# An antibody Fv against Eubacterium Gp10

A helical tyrosine stands out in this site on the Gp10 protein of Eubacterium. Acidic and basic residues share its helix, and the surface continues across a strand bearing a phenylalanine and into the neighbouring loops.

Target sequence, possibly a single domain of the protein: MTLSDLIYKLTEDIPNIFESWYRQELDKTHGVFQQISEEPQVYADGYYDSVEHTYRFDVFSSSIDEADAVMKKIRAALESGGFIWQGTQFEYLSEIDYYHNSQKFLILTEENNG

Starting antibody Fv: VH: EVQLVESGGGLVQPKGSLKLSCAASGFTFSGYSMNWVRQAPGKGLEWVARIETESDGYVTYYADSVKDRFTISRDDSQSMLYLQMNNLKTEDTAMYYCVRGRSFYWGQGTSVTVSS VL: DIQMTQSPASLSASVGETVTITCRASGNIGYSLAWFQQKQGKSPQLLVYNANRLEDGVPSRFSGSGSGTQYSLKINSLQPEDFGSYYCQHSDWDSWTFGGGTKLEIK

Predicted complex (target, then binder):
């Protein structure tokens, strides 16, 4: 099961969660996620047994209350699956009258070079 | 494993009442929204009702066809979902399914027949 | 509310054939579409979620595609166990909508 599959299963009770950036005229509250980095956790002897993955989740909504509610549901769902919340940024998109929040999450996976 | 077991179906007369139950196991029931979906004999699937979690205020939603006649409820301490059906009509005759979250897990259904 | 129009309503095919079932949404729903299989006398089983992601344990001969308002379920090399009914489904916060269904019968 990939990390994308894990994210979809953890967020199964949240509608309109999509992987990867896309541009569509979707006039509904929705979220978009993507992995933004991968880094091995290297020990002093050059070996690693874990990889650090960072994901970004973007929520868009015409309602500030809906955007906040979805943001909180995403955070709770991902934290239940071992993701570590790294912070949230907020934005109002005045050209389209939309609220946007962007959350970062970190997860470690077991992987080695031995 | 996730299990959803419906019960309480049967034969009932028009304008009668019936209460359906769904027993949940294999997952943290209180963490998921729950739904009822029905299927009339030989017909397609129709969503009936949804109830949110306690953290979302137990908000309920109903299909227009059952609004004001049906009441969805849950008992998180017993991991039970309920559907109280009042003022039943012949068009409510269907198999009723309990469904977790956004349609991923379904029970086996319980049959309701509304007939004179 | 979003309406889902599914076609065809019924389809006859032979084992080994490839079939395609389609769903159209009355408005943009992005990737928020699932496909279910229902064998006679059984509850529906999830095949595809988020338009194109295959559920664990579903054979790779099933595939979903589409976004926006147009979606397809393709079944390559039909097997005897694939005959039954198929439904598309959209879920939002306050409601769910199912397509009318497609009955897939052995020719």
């Amino acid at each position: 099961m990939t990390l994308s599959d894990l994210i979809y299963k953890l967020t199964e009770d949240i509608p309109n969660i999509f992987e990867s950036w896309y541009r569509q005229e979707l006039d509904k509250t929705h979220g978009v996620f993507q992995q933004i980095s991968e880094e091995p956790q290297v020990y002093a002897d050059g070996y690693y047994d874990s990889v650090e993955h960072t994901y970004r989740f973007d929520v868009f909504s015409s309602s500030i209350d809906e955007a906040d509610a979805v943001m909180k549901k995403i955070r709770a769902a991902l934290e239940s699956g071992g993701f570590i919340w790294q912070g949230t940024q907020f934005e109002y998109l005045s050209e389209i009258d939309y609220y946007h929040n962007s959350q970062k999450f970190l997860i470690l996976t077991e992987e080695n070079n031995g | 494993e996730v299990q959803l077991v419906e019960s309480g179906g049967g034969l009932v007369q028009p304008k009668g009442s019936l209460k359906l139950s769904c027993a949940a196991s294999g997952f943290t029931f209180s963490g998921y929204s729950m739904n009822w979906v029905r299927q009339a004999p030989g017909k397609g699937l129709e969503w009936v009702a949804r109830i949110e979690t306690e953290s979302d205020g137990y908000v309920t939603y109903y299909a227009d066809s059952v609004k004001d006649r049906f009441t969805i409820s849950r008992d998180d301490s017993q991991s039970m979902l309920y559907l109280q059906m009042n003022n039943l009509k012949t068009e409510d005759t269907a198999m009723y399914y309990c469904v977790r979250g956004r349609s991923f897990y379904w029970g086996q259904g319980t049959s309701v027949t509304v007939s004179s | 509310d979003i309406q889902m129009t599914q076609s065809p309503a019924s389809l006859s095919a032979s084992v080994g054939e490839t079939v395609t079932i389609t769903c159209r949404a009355s408005g943009n729903i992005g990737y928020s579409l699932a496909w279910f299989q229902q064998k006679q006398g059984k509850s529906p089983q999830l095949l595809v979620y988020n338009a194109n992601r295959l559920e664990d344990g579903v054979p790779s001969r099933f595939s979903g595609s589409g976004s926006g308002t147009q979606y397809s379920l393709k079944i390559n090399s039909l097997q005897p166990e694939d005959f039954g009914s198929y439904y598309c489904q959209h879920s939002d916060w306050d409601s769910w909508t199912f397509g009318g269904g497609t009955k897939l019968e052995i020719k």

All structures and changes in binding described here come from computation, not experiment. Residues are numbered sequentially along each chain, with no antibody numbering scheme. Each mutant is compared with the parent, the best design up to that point.

## 1. Light-chain I29→M and N52→K

With light-chain I29→M and N52→K, predicted affinity is essentially unchanged. I29, in CDR-L1, only grazes target F18, L26 and K28, and methionine grazes just F18. Position 52 makes no lasting contact as either residue. Light-chain N28 and N50 gain hydrogen bonds to target Y22 and Y8 respectively, while light-chain S32 stops packing against target F18. These small shifts may cancel out. The starting design remains the parent.

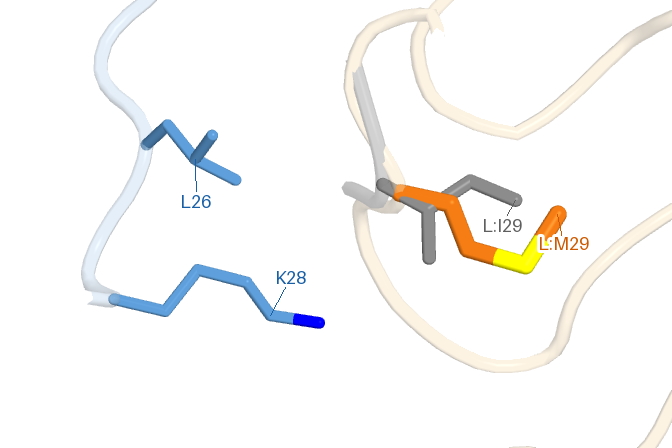
Light-chain I29→M near target L26 and K28, with the old side chain gray, the new one orange and the target's residues blue. In every panel, a dashed line is a polar contact in that particular model; a bond that most other predictions lack is treated as absent in the text.

## 2. Heavy-chain D56→N and light-chain R53→E

Heavy-chain D56→N with light-chain R53→E is expected to give a much weaker binder. In the parent, heavy-chain D56 forms a salt bridge with target K73, while light-chain R53 pairs with target D5 and E19 and lies against Y8. The mutant cannot be placed reliably on the target. Neutralizing one charge and reversing the other probably explains this, since glutamate would face acidic neighbours, but the two effects cannot be separated. Neither replacement is kept.

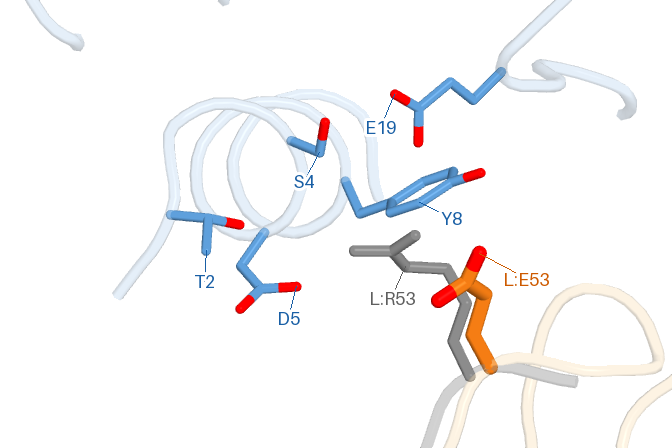
Light-chain R53→E with target S4, D5, Y8 and E19.

## 3. Light-chain N50→F and E55→L

Light-chain N50→F and E55→L, both in CDR-L2, are together predicted to be advantageous. N50 packs only against target Y8, whereas phenylalanine also reaches F18, E19 and F33. L55 gives up the glutamate's salt bridge to target K9 and rests against D5. Heavy-chain R102 trades its packing on target D13 and P15 for packing and hydrogen bonds at Y8, and light-chain S32 loses its hydrogen bond to target N16.

A ring among the target's aromatic residues plausibly buries more nonpolar surface, and leucine removes a negative charge near target D5. Either could contribute. This mutant becomes the parent.

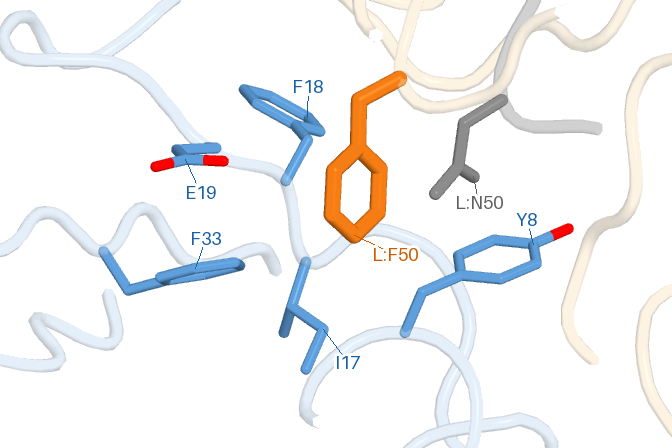
Light-chain N50→F among target Y8, F18, E19 and F33.

## 4. Light-chain G30→S and L55→F

Predicted affinity is far lower with light-chain G30→S and L55→F. G30 lies in glancing contact with target F18, Q24 and L26, and L55 sits against target D5. No dependable model of the new complex emerges. Serine may disturb a loop shape that relies on glycine, or the ring may fit poorly where leucine sits. The parent stands.

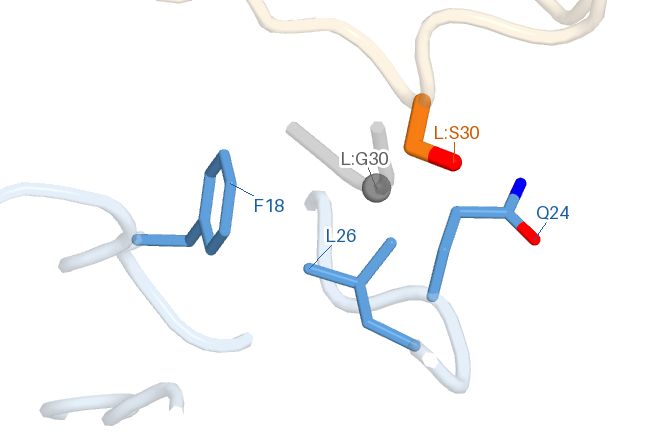
Light-chain G30→S beside target F18, Q24 and L26.

## 5. Light-chain G30→Q and Y31→M

The mutant carrying light-chain G30→Q and Y31→M is expected to be a far weaker binder. The parent's Y31 spreads over target F18, S20 and Q24, next to the lightly touching G30. How the mutant would bind is uncertain. Flexible methionine may be a poor substitute for a flat ring, and glutamine restricts the backbone beside it. Both are discarded.

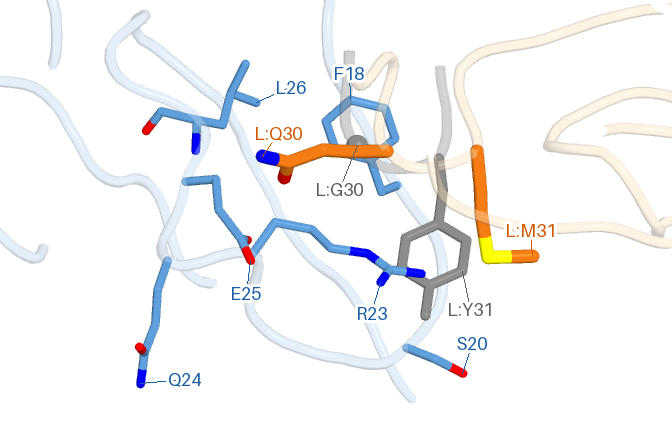
Light-chain G30→Q and Y31→M with target F18, S20, Q24 and L26.

## 6. Heavy-chain D56→G and light-chain Y49→H

Combining heavy-chain D56→G with light-chain Y49→H is predicted to be severely damaging. Although Y49 is a framework residue, in the parent it packs along target S4, D5 and Y8 and hydrogen-bonds to the backbone of S4 and D5 and to the D5 side chain. The mutant has no trustworthy binding mode. Histidine is probably too short to reproduce this network, and glycine cannot form the salt bridge from heavy-chain D56 to target K73. The parent is retained.

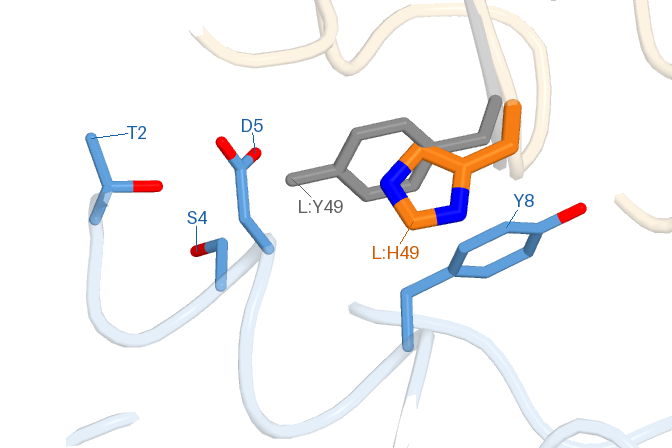
Light-chain Y49→H with target S4, D5 and Y8, the mutant overlaid on the parent's pose.

## 7. Heavy-chain Y32→R and light-chain I29→M

With heavy-chain Y32→R and light-chain I29→M, predicted affinity is higher. Y32, in CDR-H1, simply packs against target E12. Arginine keeps that contact, adds a salt bridge to E12 and hydrogen-bonds to the backbone of target K9. M29 brushes target F18 and L26 just as isoleucine does, and light-chain S32 gains packing against target F18.

A long cationic side chain suits this acidic loop and is the likelier source of the gain, although it is not tested alone. Both replacements enter the new parent.

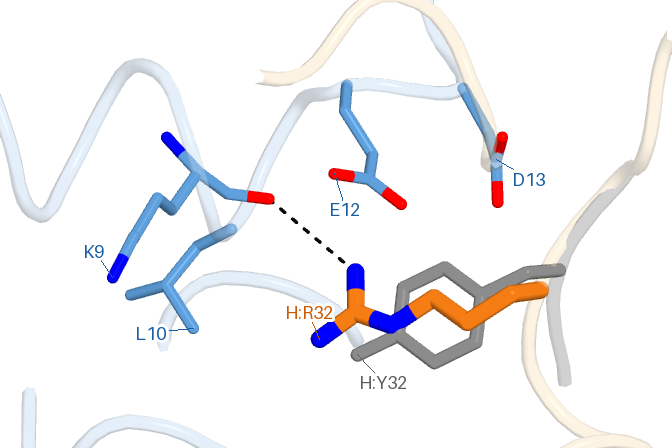
Heavy-chain Y32→R with target K9, E12 and D13.

## 8. Heavy-chain G101→N and light-chain W93→S

Heavy-chain G101→N and light-chain W93→S yield what is expected to be a weaker binder. Where G101 hardly meets target E12 and D13, asparagine packs against E12 and hydrogen-bonds to its backbone and to D13. In CDR-L3, however, W93 covers target I14, P15 and K73, and serine retains only P15. The lost tryptophan surface may outweigh the new polar contacts, which must compete with water. Neither change is carried forward.

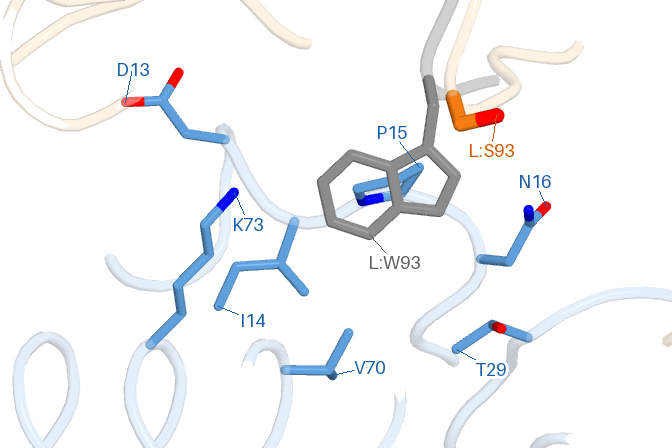
Light-chain W93→S with target I14, P15, V70 and K73.

## 9. Light-chain G30→N and L55→I

Light-chain G30→N with L55→I is predicted to be highly damaging. The parent has G30 skimming target F18, Q24 and L26, and L55 against target D5, but the mutant's placement is unresolved. Isoleucine preserves leucine's size and nonpolar character, so suspicion falls on the loss of glycine, though the different branching could also matter. The parent is unchanged.

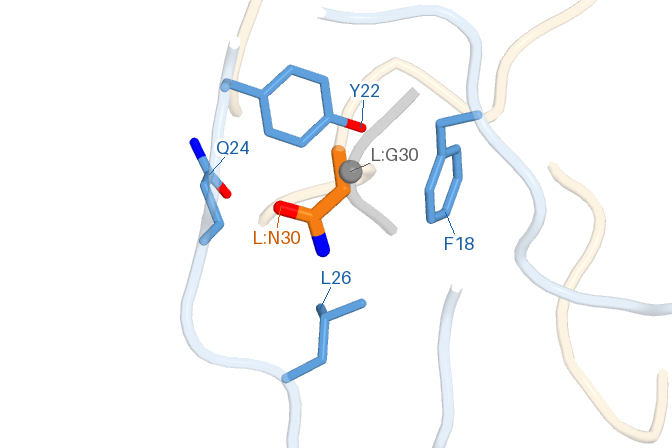
Light-chain G30→N near target F18, Y22, Q24 and L26.

## 10. Light-chain N28→K and G30→E

After light-chain N28→K and G30→E, predicted affinity is much lower. N28 hydrogen-bonds to the backbone of target E25 and packs against L26, and lysine exchanges both for a salt bridge to E25. E30 packs against target Q24, and heavy-chain R32 gains a salt bridge to target D13. These contacts do not readily explain so large a fall, which may reflect strain in CDR-L1 without its glycine. The mutant is set aside.

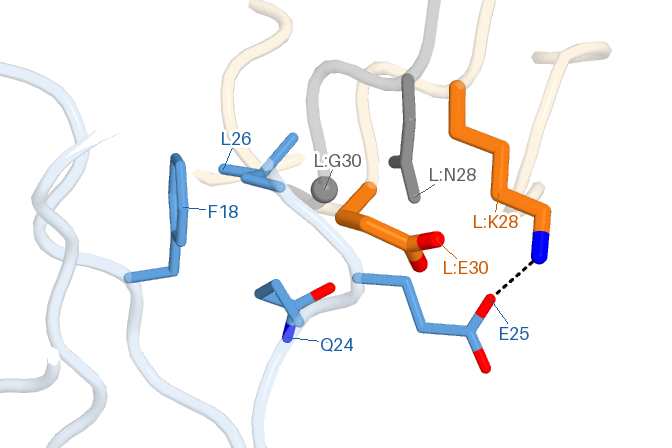
Light-chain N28→K and G30→E with target F18, Q24, E25 and L26.

## 11. Heavy-chain R100→S and F104→I

Predicted affinity is lower when CDR-H3 carries heavy-chain R100→S and F104→I. R100 forms a salt bridge with target E12, which serine scarcely reaches. Isoleucine packs against target Y8 and K9 as phenylalanine does, and heavy-chain R102 gains a hydrogen bond to the backbone of target I17. The missing charge pair is the most evident explanation, though the smaller residue at 104 may share in the loss. The parent stays.

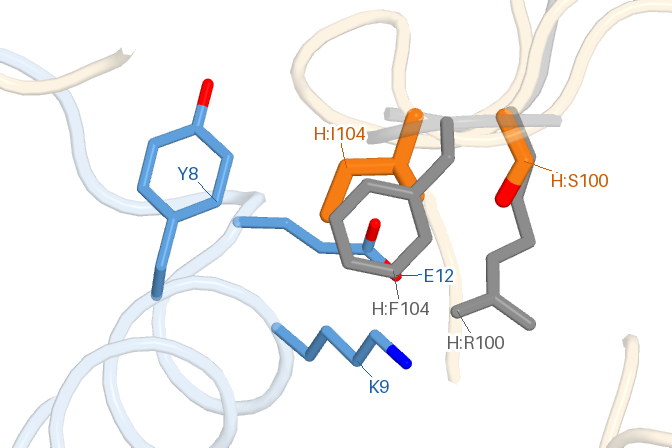
Heavy-chain R100→S and F104→I with target Y8, K9 and E12.

## 12. Light-chain G30→Q and Y49→D

Light-chain G30→Q paired with Y49→D is expected to make a much weaker binder. Unlike glycine, Q30 engages the target loop closely, packing against L26 and K28 and hydrogen-bonding to D27. D49 keeps none of the tyrosine's contacts with target S4, D5 and Y8. Heavy-chain R102 also loses contacts with target Y8 and T11, while other heavy-chain residues gain some at target E12, D13 and K73.

The hold on the helix appears to loosen, as might follow from placing a short acid near target D5. A side chain evidently can be accommodated at light-chain position 30, but it does not rescue this mutant, which is dropped.

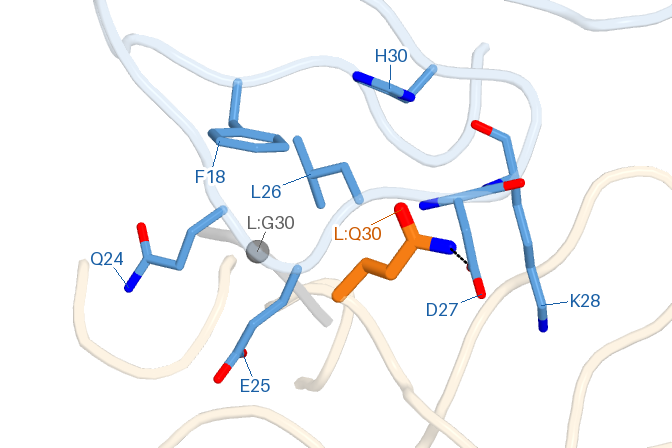
Light-chain G30→Q with target F18, L26, D27 and K28.

## 13. Light-chain Y31→S and Y49→I

Light-chain Y31→S and Y49→I together are predicted to be very damaging. One tyrosine covers target F18, S20 and Q24, and the other lies along target S4, D5 and Y8. Without them, no convincing arrangement of the complex is found. Serine offers little packing surface and isoleucine has no hydroxyl, so both patches probably suffer. The parent keeps its tyrosines.

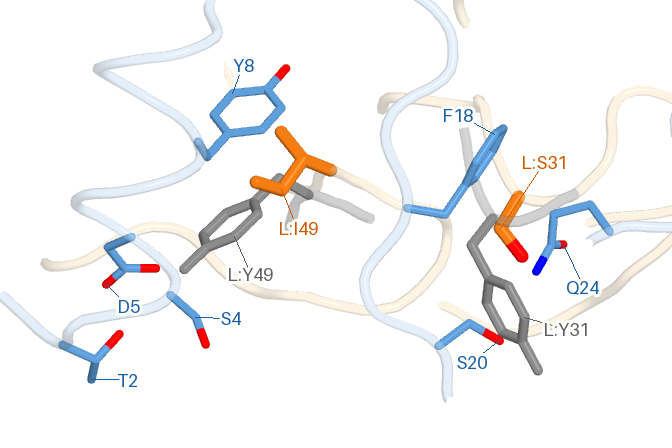
Light-chain Y31→S and Y49→I with target S4, D5, Y8, F18, S20 and Q24.

## 14. Light-chain Y49→W and S91→A

For light-chain Y49→W with S91→A, predicted affinity is far lower. S91 has only marginal contact with target P15 and N16, whereas Y49 is closely fitted to the target helix. The mutant's orientation remains in doubt. Like histidine, aspartate and isoleucine, tryptophan lacks tyrosine's combination of shape and hydroxyl, which suggests that an aromatic ring alone is insufficient. An effect of the alanine cannot be excluded, and neither replacement is adopted.

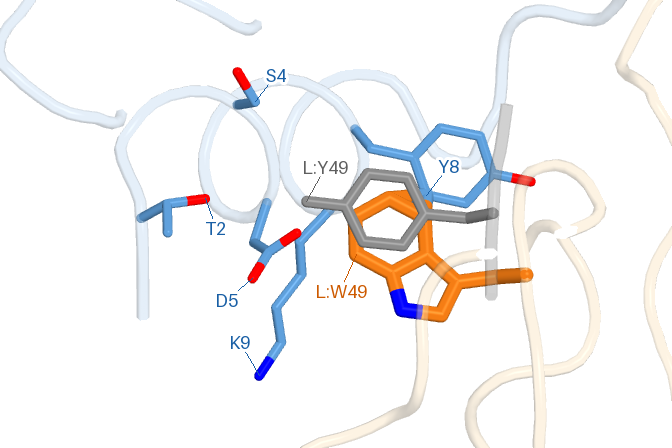
Light-chain Y49→W with target S4, D5, Y8 and K9.

## 15. Heavy-chain S103→T and light-chain N52→K

The mutant with heavy-chain S103→T and light-chain N52→K is expected to be a stronger binder. Neither position makes a persistent target contact before or after. Light-chain W93 gains a hydrogen bond to the backbone of target T29, while light-chain R53 and D56 lose packing against target E19 and M1 respectively. The contacts offer no clear explanation. Threonine might steady CDR-H3, or lysine might complement the acidic target from a distance. Both pass into the new parent.

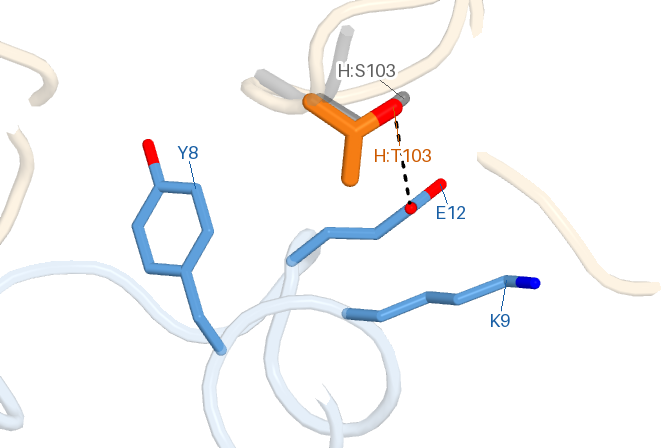
Heavy-chain S103→T with target Y8, K9 and E12.

## 16. Light-chain G30→K and S32→Y

Light-chain G30→K with S32→Y is predicted to be strongly damaging. In the parent, S32 packs against target F18, which G30 also grazes. The mutant's contacts cannot be assigned with confidence. Tyrosine may crowd target F18, and lysine again removes the flexibility of glycine. The parent is retained.

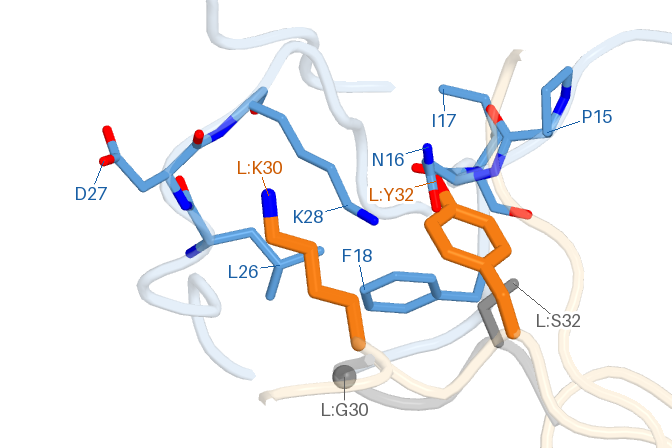
Light-chain G30→K and S32→Y with target N16, F18, L26 and K28, the mutant overlaid on the parent's pose.

## What the target asks of a binder

Mutant 15 is the best design overall, with a confidently modelled interface and much higher predicted affinity than the start. It carries heavy-chain Y32→R and S103→T, and light-chain I29→M, N50→F, N52→K and E55→L.

Final sequence: VH: EVQLVESGGGLVQPKGSLKLSCAASGFTFSGRSMNWVRQAPGKGLEWVARIETESDGYVTYYADSVKDRFTISRDDSQSMLYLQMNNLKTEDTAMYYCVRGRTFYWGQGTSVTVSS VL: DIQMTQSPASLSASVGETVTITCRASGNMGYSLAWFQQKQGKSPQLLVYFAKRLLDGVPSRFSGSGSGTQYSLKINSLQPEDFGSYYCQHSDWDSWTFGGGTKLEIK

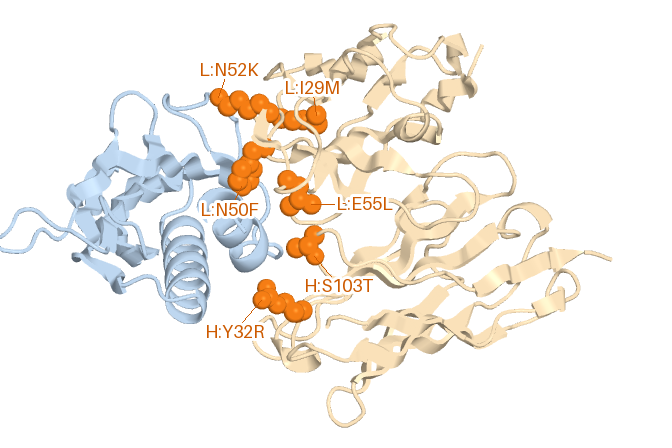
The final complex, with the target pale blue, the binder pale orange and the side chains that differ from the start as orange spheres.

The predictions favor aromatic packing around target Y8 and F18. Light-chain F50 spans both, Y31 covers F18, and Y49 supplies a ring and hydroxyl along the helix. Leucine suits light-chain position 55 beside target D5, and the broad ring of light-chain W93 covers target P15, T29 and V70.

Around these patches, the predictions favor complementary charge. Heavy-chain R32, R100 and R102 gather at target E12, although of these only R100 forms a salt bridge to it in the final model. Light-chain R53 pairs with target E19, while heavy-chain D56 and light-chain D92 meet target K73 and K28 respectively.

Because every replacement is tested with a partner, the cautions rest on patterns. Every mutant that replaces light-chain G30, Y31 or Y49, or heavy-chain D56, has much lower predicted affinity. The predictions therefore favor keeping these residues, avoiding acidic side chains opposite target D5 and E19, and not trading broad aromatic packing or an existing salt bridge at target E12 for new polar contacts elsewhere.